# Fitting a minibinder to a DUF2513 protein surface

How can a small helical protein cover oily side chains when acidic groups and exposed backbone lie right beside them? That is the problem posed by this site on a DUF2513 domain-containing protein from Pseudomonadaceae, where a leucine-bearing helix adjoins a loop that mixes acidic and hydrophobic residues. All structures and outcomes here are computed, and none has been measured in a laboratory.

Target sequence: MDLQIDDFYKDAAGGLLMLYQAFPRKVSLYVEDLIGREEPDEFGLPSKRHQGCLGALLWLAEEGYLRYESTIHFQALDQAVLTEKGFVRLSRAVPGQIADDLSLPPSVLRIQASLAHQLREALKRANSERIAQLARLMFESQSGAPQHPSLHGQAT

Starting binder, 81 residues: SLKEERVIRENKKLLDKGFERALDILRNFAGRLGLNEEKVEEKAEEYREKKIKILAGSSEFKQKFKEHAKEFQEVFFSLVQ

Folding the sequences together gives this model.
Amino acid sequence: MDLQIDDFYKDAAGGLLMLYQAFPRKVSLYVEDLIGREEPDEFGLPSKRHQGCLGALLWLAEEGYLRYESTIHFQALDQAVLTEKGFVRLSRAVPGQIADDLSLPPSVLRIQASLAHQLREALKRANSERIAQLARLMFESQSGAPQHPSLHGQAT
Amino acid sequence: SLKEERVIRENKKLLDKGFERALDILRNFAGRLGLNEEKVEEKAEEYREKKIKILAGSSEFKQKFKEHAKEFQEVFFSLVQ
């Protein structure tokens, strides 16, 4: 896995989860809150890591997972909030997710199976492979897995 | 003197390099940030001429370049705001 692609999945997941936690409140989504403070380059310009994170957040907006009202000096998306698409997809159960304790209340089992919960756990463990897997499920339209190309390959 | 001319020439090279990197960042993000690219280019040229000339002559060039680069960045990115 390319390190830049791993960073993209981590940054996108982190941004989505910050908005999920605040949903439906609009918040300022700062790059620094996702990747920490980055030192400017020798010319005082944003680092490539900072640019990559901001780019990932803008991509989420362009793909319809979040909306925002303005930017704050290349540092943040201001008044950011998940769209219905973003919120609904993060709330969906991950296919094939198996609960550790089936005696738990149904509401707890639903939360544990959710994409949002699974992404948060993967981020906590720094499991880059799992983060990418879950992010791909998020960005797939319905099933979370690519369809075979036989009859409807263009659909994925 | 020839030595002063060499220092000025080297400082201009550094400013040009930093400026082109700033432009690359803006060009990569301009449409996504809602910038009018023609206005960005016009302001960039105006700012480049003024800042490069002033900074290239400064004895404290590197420190002043970092201070102006931050201002430079803020002007470029605030054009969307």
């Amino acid at each position: 896995m390319d390190l830049q692609i791993d960073d993209f999945y981590k940054d996108a997941a982190g941004g989505l989860l910050m908005l999920y936690q605040a949903f439906p409140r609009k918040v300022s989504l700062y790059v620094e809150d996702l990747i920490g403070r980055e030192e400017p380059d020798e010319f005082g310009l944003p680092s490539k890591r900072h640019q990559g994170c901001l780019g990932a957040l803008l991509w989420l907006a362009e793909e319809g997972y979040l909306r925002y009202e303005s930017t704050i000096h290349f540092q943040a998306l201001d008044q950011a909030v998940l769209t219905e698409k973003g919120f609904v997809r993060l709330s969906r159960a991950v296919p094939g997710q198996i609960a550790d304790d089936l005696s738990l209340p149904p509401s707890v089992l639903r939360i544990q199976a959710s994409l949002a919960h699974q992404l948060r756990e993967a981020l906590k463990r720094a499991n880059s492979e799992r983060i990418a897997q879950l992010a791909r499920l998020m960005f797939e339209s319905q099933s979370g897995a690519p369809q075979h190309p036989s009859l409807h390959g263009q659909a994925t | 003197s020839l030595k002063e001319e060499r220092v000025i020439r080297e400082n201009k090279k550094l400013l040009d390099k930093g400026f082109e990197r700033a432009l690359d960042i803006l060009r990569n993000f301009a449409g996504r940030l809602g910038l009018n690219e023609e206005k960005v280019e016009e302001k960039a040229e105006e700012y480049r001429e003024k800042k490069i000339k002033i900074l290239a002559g400064s004895s404290e060039f590197k420190q002043k370049f970092k201070e102006h680069a931050k201002e430079f960045q803020e002007v470029f990115f605030s054009l969307v705001q």

Each step alters the reference, meaning the best design so far. Residues belong to the binder unless identified as the target's.

## Step 1

Q: What follows from Phe29Arg, Lys66Arg and Gln81Arg?

A: The modelled interaction gets much weaker, and no reliable pose emerges. In the reference, Phe29 on helix 1 nestles among target Gln51, Leu54, Gly55, Leu58 and Phe74, while Lys66 and Gln81 make little or no contact. Charge in that largely oily patch is the likeliest cause, though it is not tested alone.

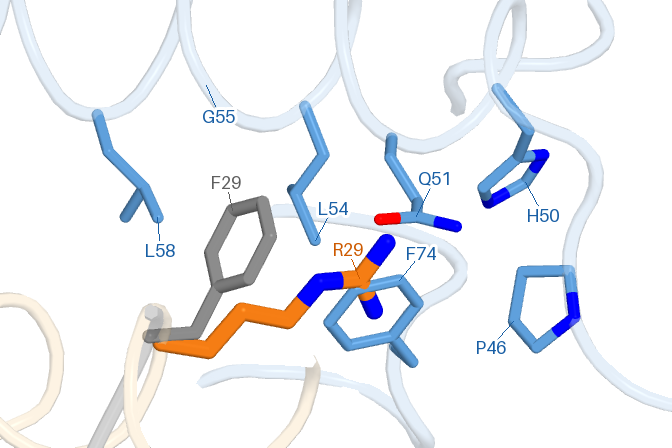
Phe29Arg, laid onto the earlier pose, with the old side chain gray, the new one orange, and target residues including Leu54, Leu58 and Phe74 blue. The close-ups each come from a single predicted structure, whose polar contacts are dashed; the text counts only contacts that most of the models share.

## Step 2

Q: How do Lys12Glu, Ile25Val and Arg32Phe fare?

A: They are strongly disfavored by the calculation, which cannot place the binder with confidence. Lys12 has no lasting contact, but Ile25 touches target Leu45, Gln51 and Phe74, and Arg32 forms a salt bridge with target Glu62. Valine is shorter and phenylalanine uncharged, so either could contribute.

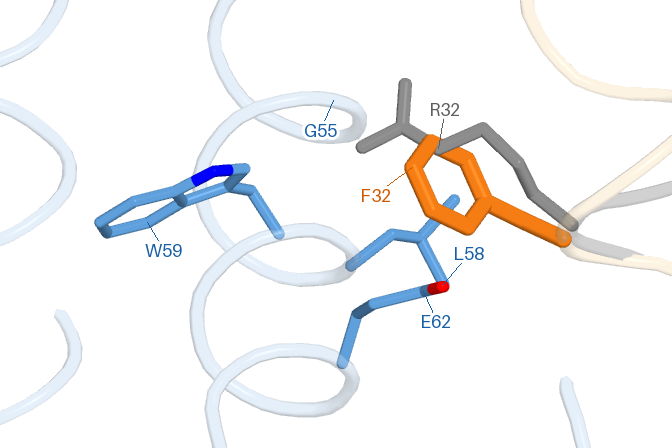
Arg32Phe beside target Gly55, Leu58, Trp59 and Glu62.

## Step 3

Q: What does Ile25Leu do?

A: It is expected to hurt. This helix 1 side chain trades target Leu45 for target Pro46, and Arg21 loses its contacts with target Glu42 and Leu45. Leucine matches isoleucine in size, so the branching probably matters.

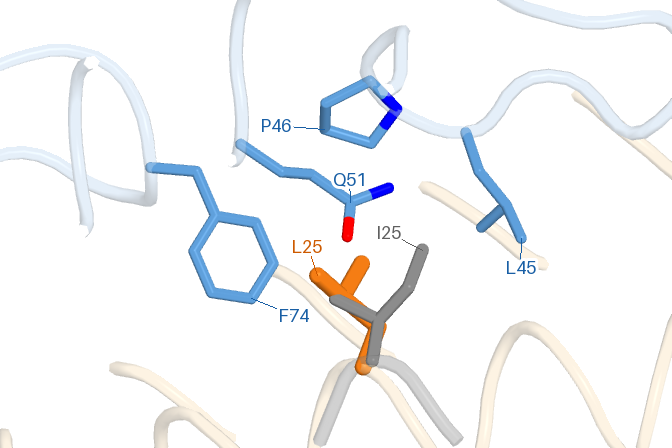
Ile25Leu among target Leu45, Pro46, Gln51 and Phe74.

## Step 4

Q: How does Phe29Ile compare with the reference?

A: It is predicted to bind far more weakly, with no dependable pose. Isoleucine is hydrophobic, but presumably cannot span the gap between the target's helix and its Phe74 as the ring does.

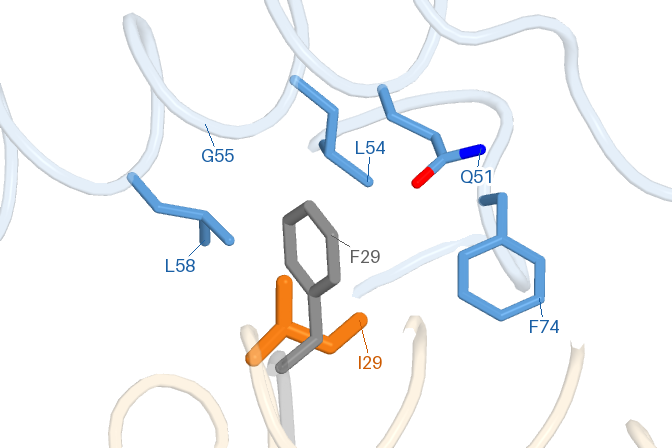
Phe29Ile with target Leu54, Leu58 and Phe74.

## Step 5

Q: What is the effect of Phe77Lys?

A: Predicted binding is about the same, and the reference stays. The helix 3 ring rests on target Pro46 and Phe74, whereas lysine lies against target His73. That new contact may offset the loss.

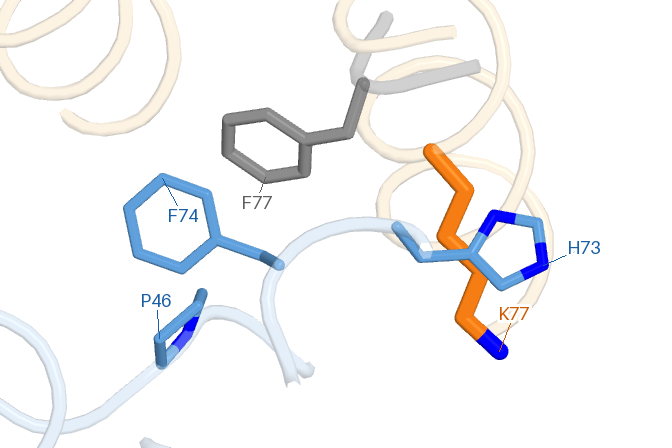
Phe77Lys near target Pro46, His73 and Phe74.

## Step 6

Q: What happens with Ile25Leu, Phe29Trp and Arg32Tyr?

A: The design is predicted to bind much worse, and its placement is uncertain. All three alter the contact face of helix 1. Leu25 is already disfavored alone, and tryptophan may crowd the space beside target Gly55. The tyrosine's effect cannot be separated out.

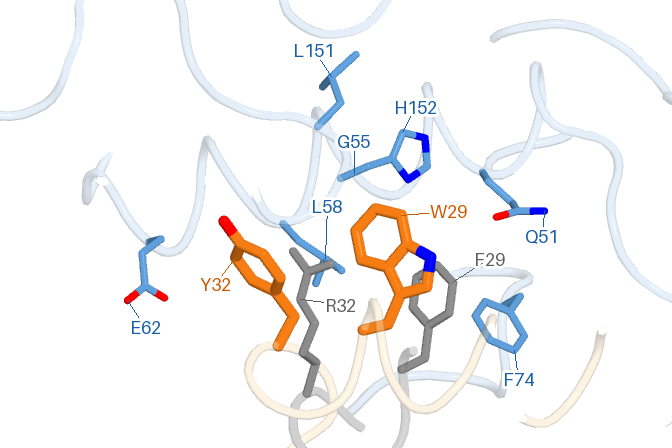
Phe29Trp and Arg32Tyr with target Gly55, Leu58, Glu62 and Phe74.

## Step 7

Q: Where does Phe29Leu lead?

A: The modelled interaction gets weaker. With no trustworthy pose, the new contacts are unknown, but leucine's greasiness seems insufficient to substitute for a broad, flat ring.

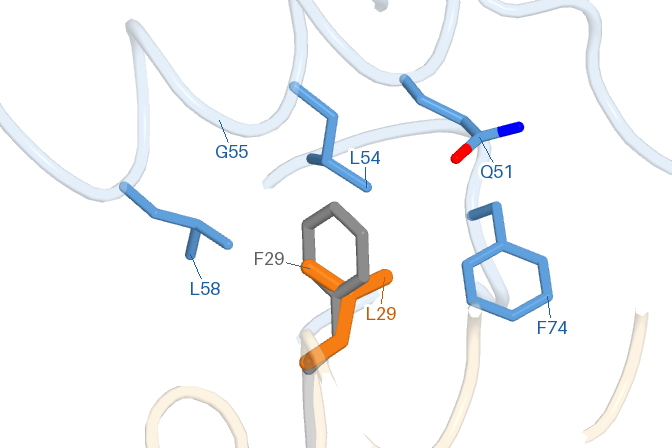
Phe29Leu beside target Gln51, Leu58 and Phe74.

## Step 8

Q: What comes of Arg32Asn, Phe65Val and Phe77Arg?

A: Together they are expected to hurt badly, and no convincing complex forms. Asparagine cannot keep the salt bridge to target Glu62, and valine removes a helix 3 ring that meets target Phe43. Position 77 tolerates lysine, so suspicion falls more on the other two.

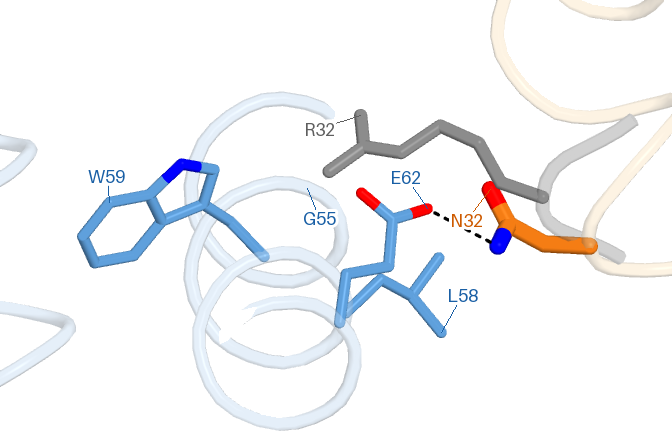
Arg32Asn near target Leu58, Trp59 and Glu62.

## Step 9

Q: How does Phe29Lys fare?

A: The calculation strongly disfavors it and settles on no clear pose. Burying a charge against target Leu54, Leu58 and Phe74 would be costly, on top of losing the ring.

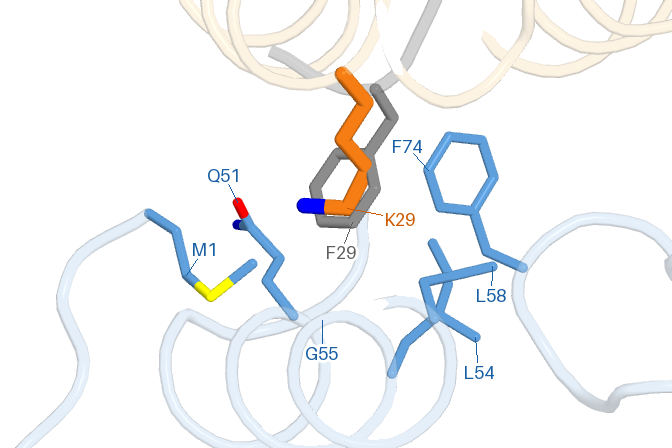
Phe29Lys with target Leu54, Gly55, Leu58 and Phe74.

## Step 10

Q: What do Phe19Tyr, Arg32Tyr and Glu45Lys do together?

A: The design is predicted to bind more tightly, and all three enter the reference. Tyr32 gives up arginine's salt bridge and its hydrogen bond to the target Gly55 backbone, but still lies against target Leu58 and Glu62. Positions 19 and 45 make no lasting contact. On helix 2, Tyr47 and Lys51 gain hydrogen bonds to the backbone of target Phe43. This grip on the loop may explain the gain, though no single replacement can be credited.

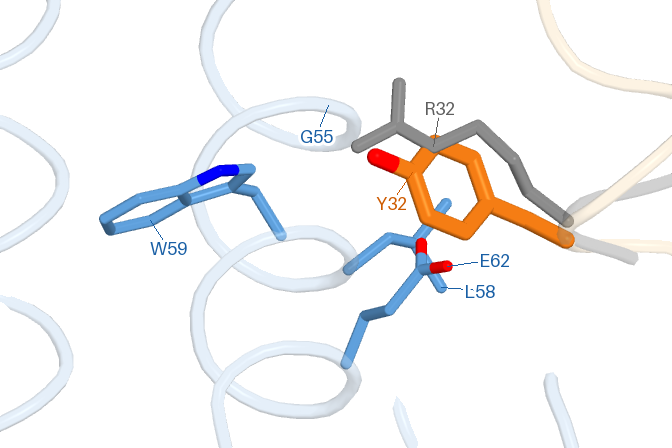
Arg32Tyr beside target Gly55, Leu58, Trp59 and Glu62.

## Step 11

Q: What does Phe29Asn change?

A: It is predicted to bind worse than the new reference. Asparagine keeps contact with target Phe74 but lets go of the target's helix, probably being too small and polar to cover it.

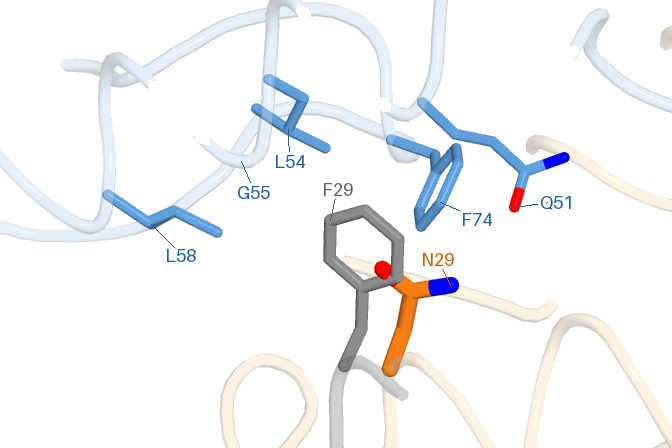
Phe29Asn with target Leu54, Leu58 and Phe74.

## Step 12

Q: What is the result of Leu23Lys?

A: The modelled interaction gets stronger, so Lys23 is carried forward. Neither residue at this helix 1 position steadily touches the target. Elsewhere, Leu14 gains target Phe43 and Val80 gains target His73, while salt bridges to target Glu39 and Glu42 disappear. The effect appears indirect, and the contacts do not settle its cause.

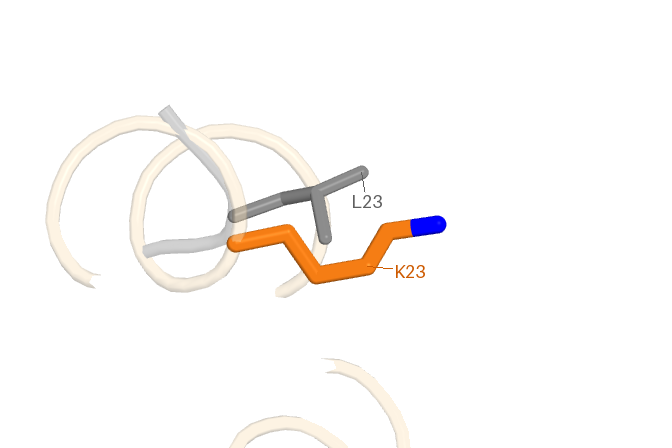
Leu23Lys, with no target residue close enough to draw.

## Step 13

Q: How do Phe29Leu, Tyr32Asp and Tyr47Leu fare?

A: Predicted binding is far weaker, and the pose is unresolved. Leu29 is already disfavored, Asp32 would bring negative charge near target Glu62, and Leu47 lacks a hydroxyl for bonding to the target's loop. Any of these may contribute.

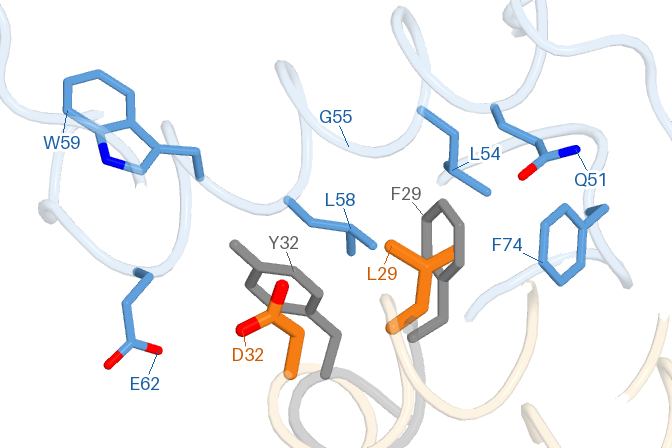
Phe29Leu and Tyr32Asp with target Leu58, Trp59, Glu62 and Phe74.

## Step 14

Q: What follows from Lys39Glu?

A: The modelled interaction is essentially unchanged, and Lys39 stays. This helix 2 position has no regular target partner with either charge, which probably explains the indifference.

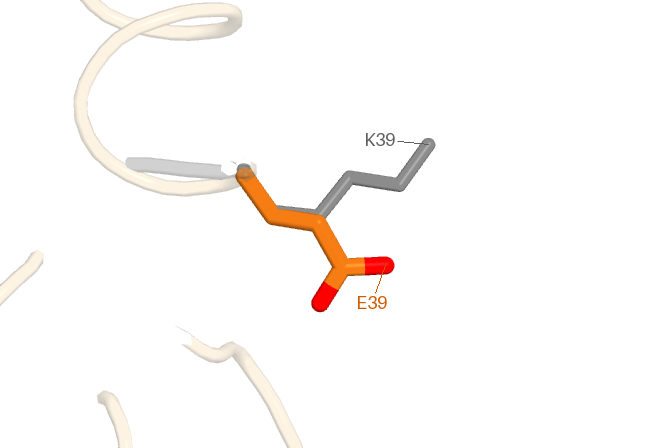
Lys39Glu, with no target residue within drawing range.

## Step 15

Q: What does Tyr47Arg do?

A: It is disfavored by the calculation. Tyr47 hydrogen-bonds to the backbone of target Phe43 and Gly44 and leans on target Leu45. Arginine holds none of these, and Lys51 loses its bond to the loop too. A ring tipped with a hydroxyl seems to suit this mix of backbone and oily side chain.

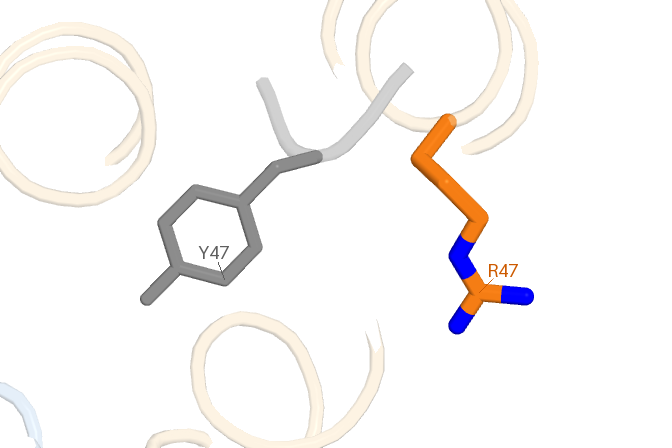
Tyr47Arg, with the old binder laid onto the new pose and no target residue near enough to draw.

## Step 16

Q: What comes of Lys70Met, Gln73Phe and Gln81Glu?

A: The design is predicted to bind more weakly. On helix 3, Met70 still meets target Pro40, while Phe73 keeps the backbone hydrogen bond to target Gly44 and spreads onto target Leu45 and Pro46. Position 81 still only grazes the target. However, Leu14 loses target Phe43, and Tyr32 loses target Trp59 and Glu62. Extra local packing may come at the expense of the fit elsewhere.

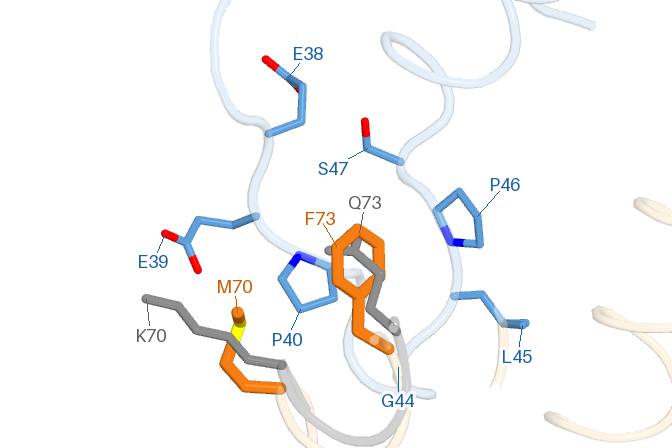
Gln73Phe and Lys70Met along target Pro40, Gly44, Leu45 and Pro46.

## Step 17

Q: How does Lys13Glu compare?

A: Predicted binding holds about level, and the replacement is not kept. Position 13 on helix 1 stays out of the interface, and the small contact shifts along the target's loop apparently matter little overall.

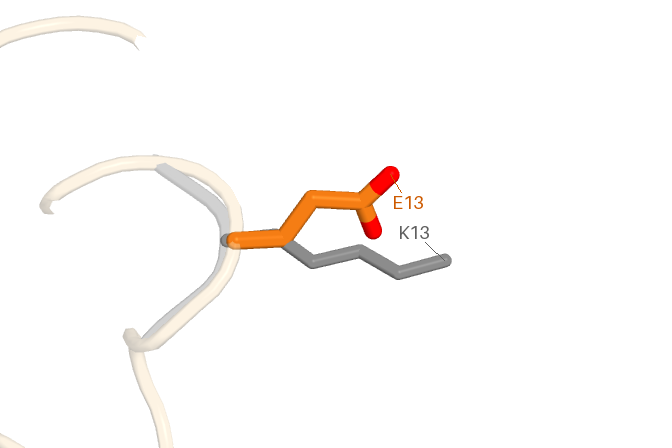
Lys13Glu, with no target residue near enough to show.

## Step 18

Q: What is the effect of Tyr32Leu?

A: It is expected to hurt. Tyrosine covers target Leu58, Trp59 and Glu62, whereas leucine reaches only the first. The ring's length and breadth probably make the difference.

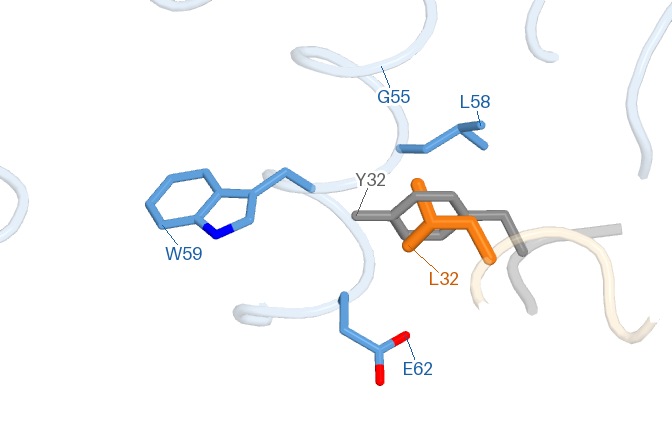
Tyr32Leu beside target Leu58, Trp59 and Glu62.

## Step 19

Q: What happens with Phe29Gln, Val80Ala and Gln81Asn?

A: The modelled interaction gets much weaker. Gln29 retains only target Leu54 and Leu58. In the binder's tail, Ala80 loses valine's hold on target His73 and Phe74, and Asn81 has no steady partner. The missing ring is a likely contributor, although the tail may share the blame.

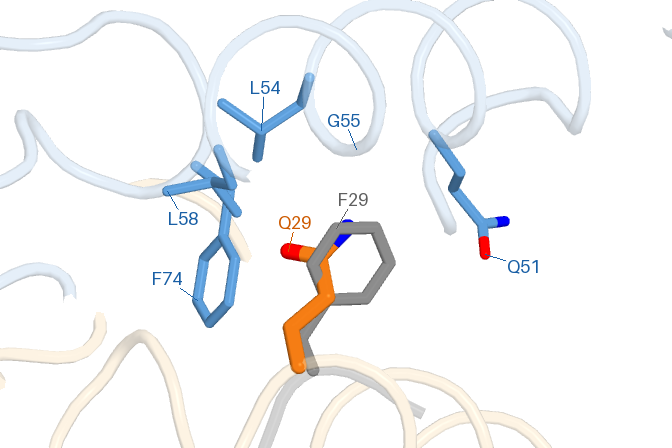
Phe29Gln with target Gln51, Leu54, Leu58 and Phe74.

## What this target wants from a binder

The best design comes from step 12 and carries Phe19Tyr, Leu23Lys, Arg32Tyr and Glu45Lys. It is predicted to bind far better than the start, with a confidently modelled interface.

Final sequence: SLKEERVIRENKKLLDKGYERAKDILRNFAGYLGLNEEKVEEKAKEYREKKIKILAGSSEFKQKFKEHAKEFQEVFFSLVQ

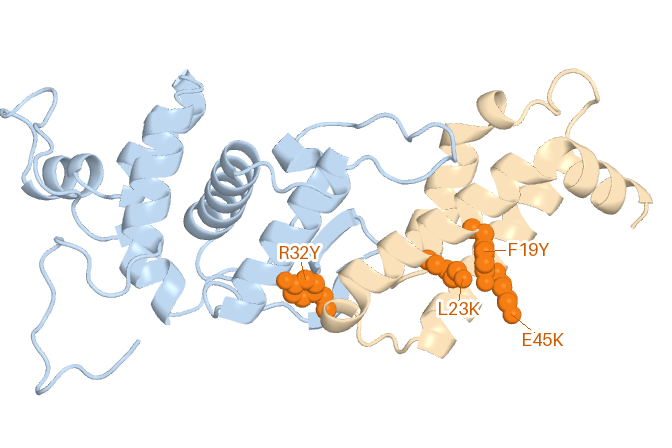
The final complex, with the target pale blue, the binder pale orange and side chains that differ from the start as orange spheres.

The predictions favor a closely fitted hydrophobic face on helix 1. Phenylalanine at 29, between the target's helix and its Phe74, outperforms every alternative tried. Isoleucine is preferred to leucine at 25, and tyrosine to leucine at 32, where a salt bridge appears dispensable.

Along the target's loop, they favor tyrosine at 47, which combines packing with backbone hydrogen bonds. Lys51 and Gln73 also bond to that backbone, Arg21 pairs with target Asp41, and Leu14, Lys17 and Phe65 surround target Phe43. Phe76, Phe77 and Val80 cover target Phe74. Of these supporting residues, only Phe77 is replaced alone, and it tolerates lysine in the starting design.

Away from the interface, lysine is favored at 23, while charge reversals at 13 and 39 make little difference. The calculations argue against giving up the rings at 29, 32 and 47, against charge at 29, and against assuming that one hydrophobic shape can stand in for another.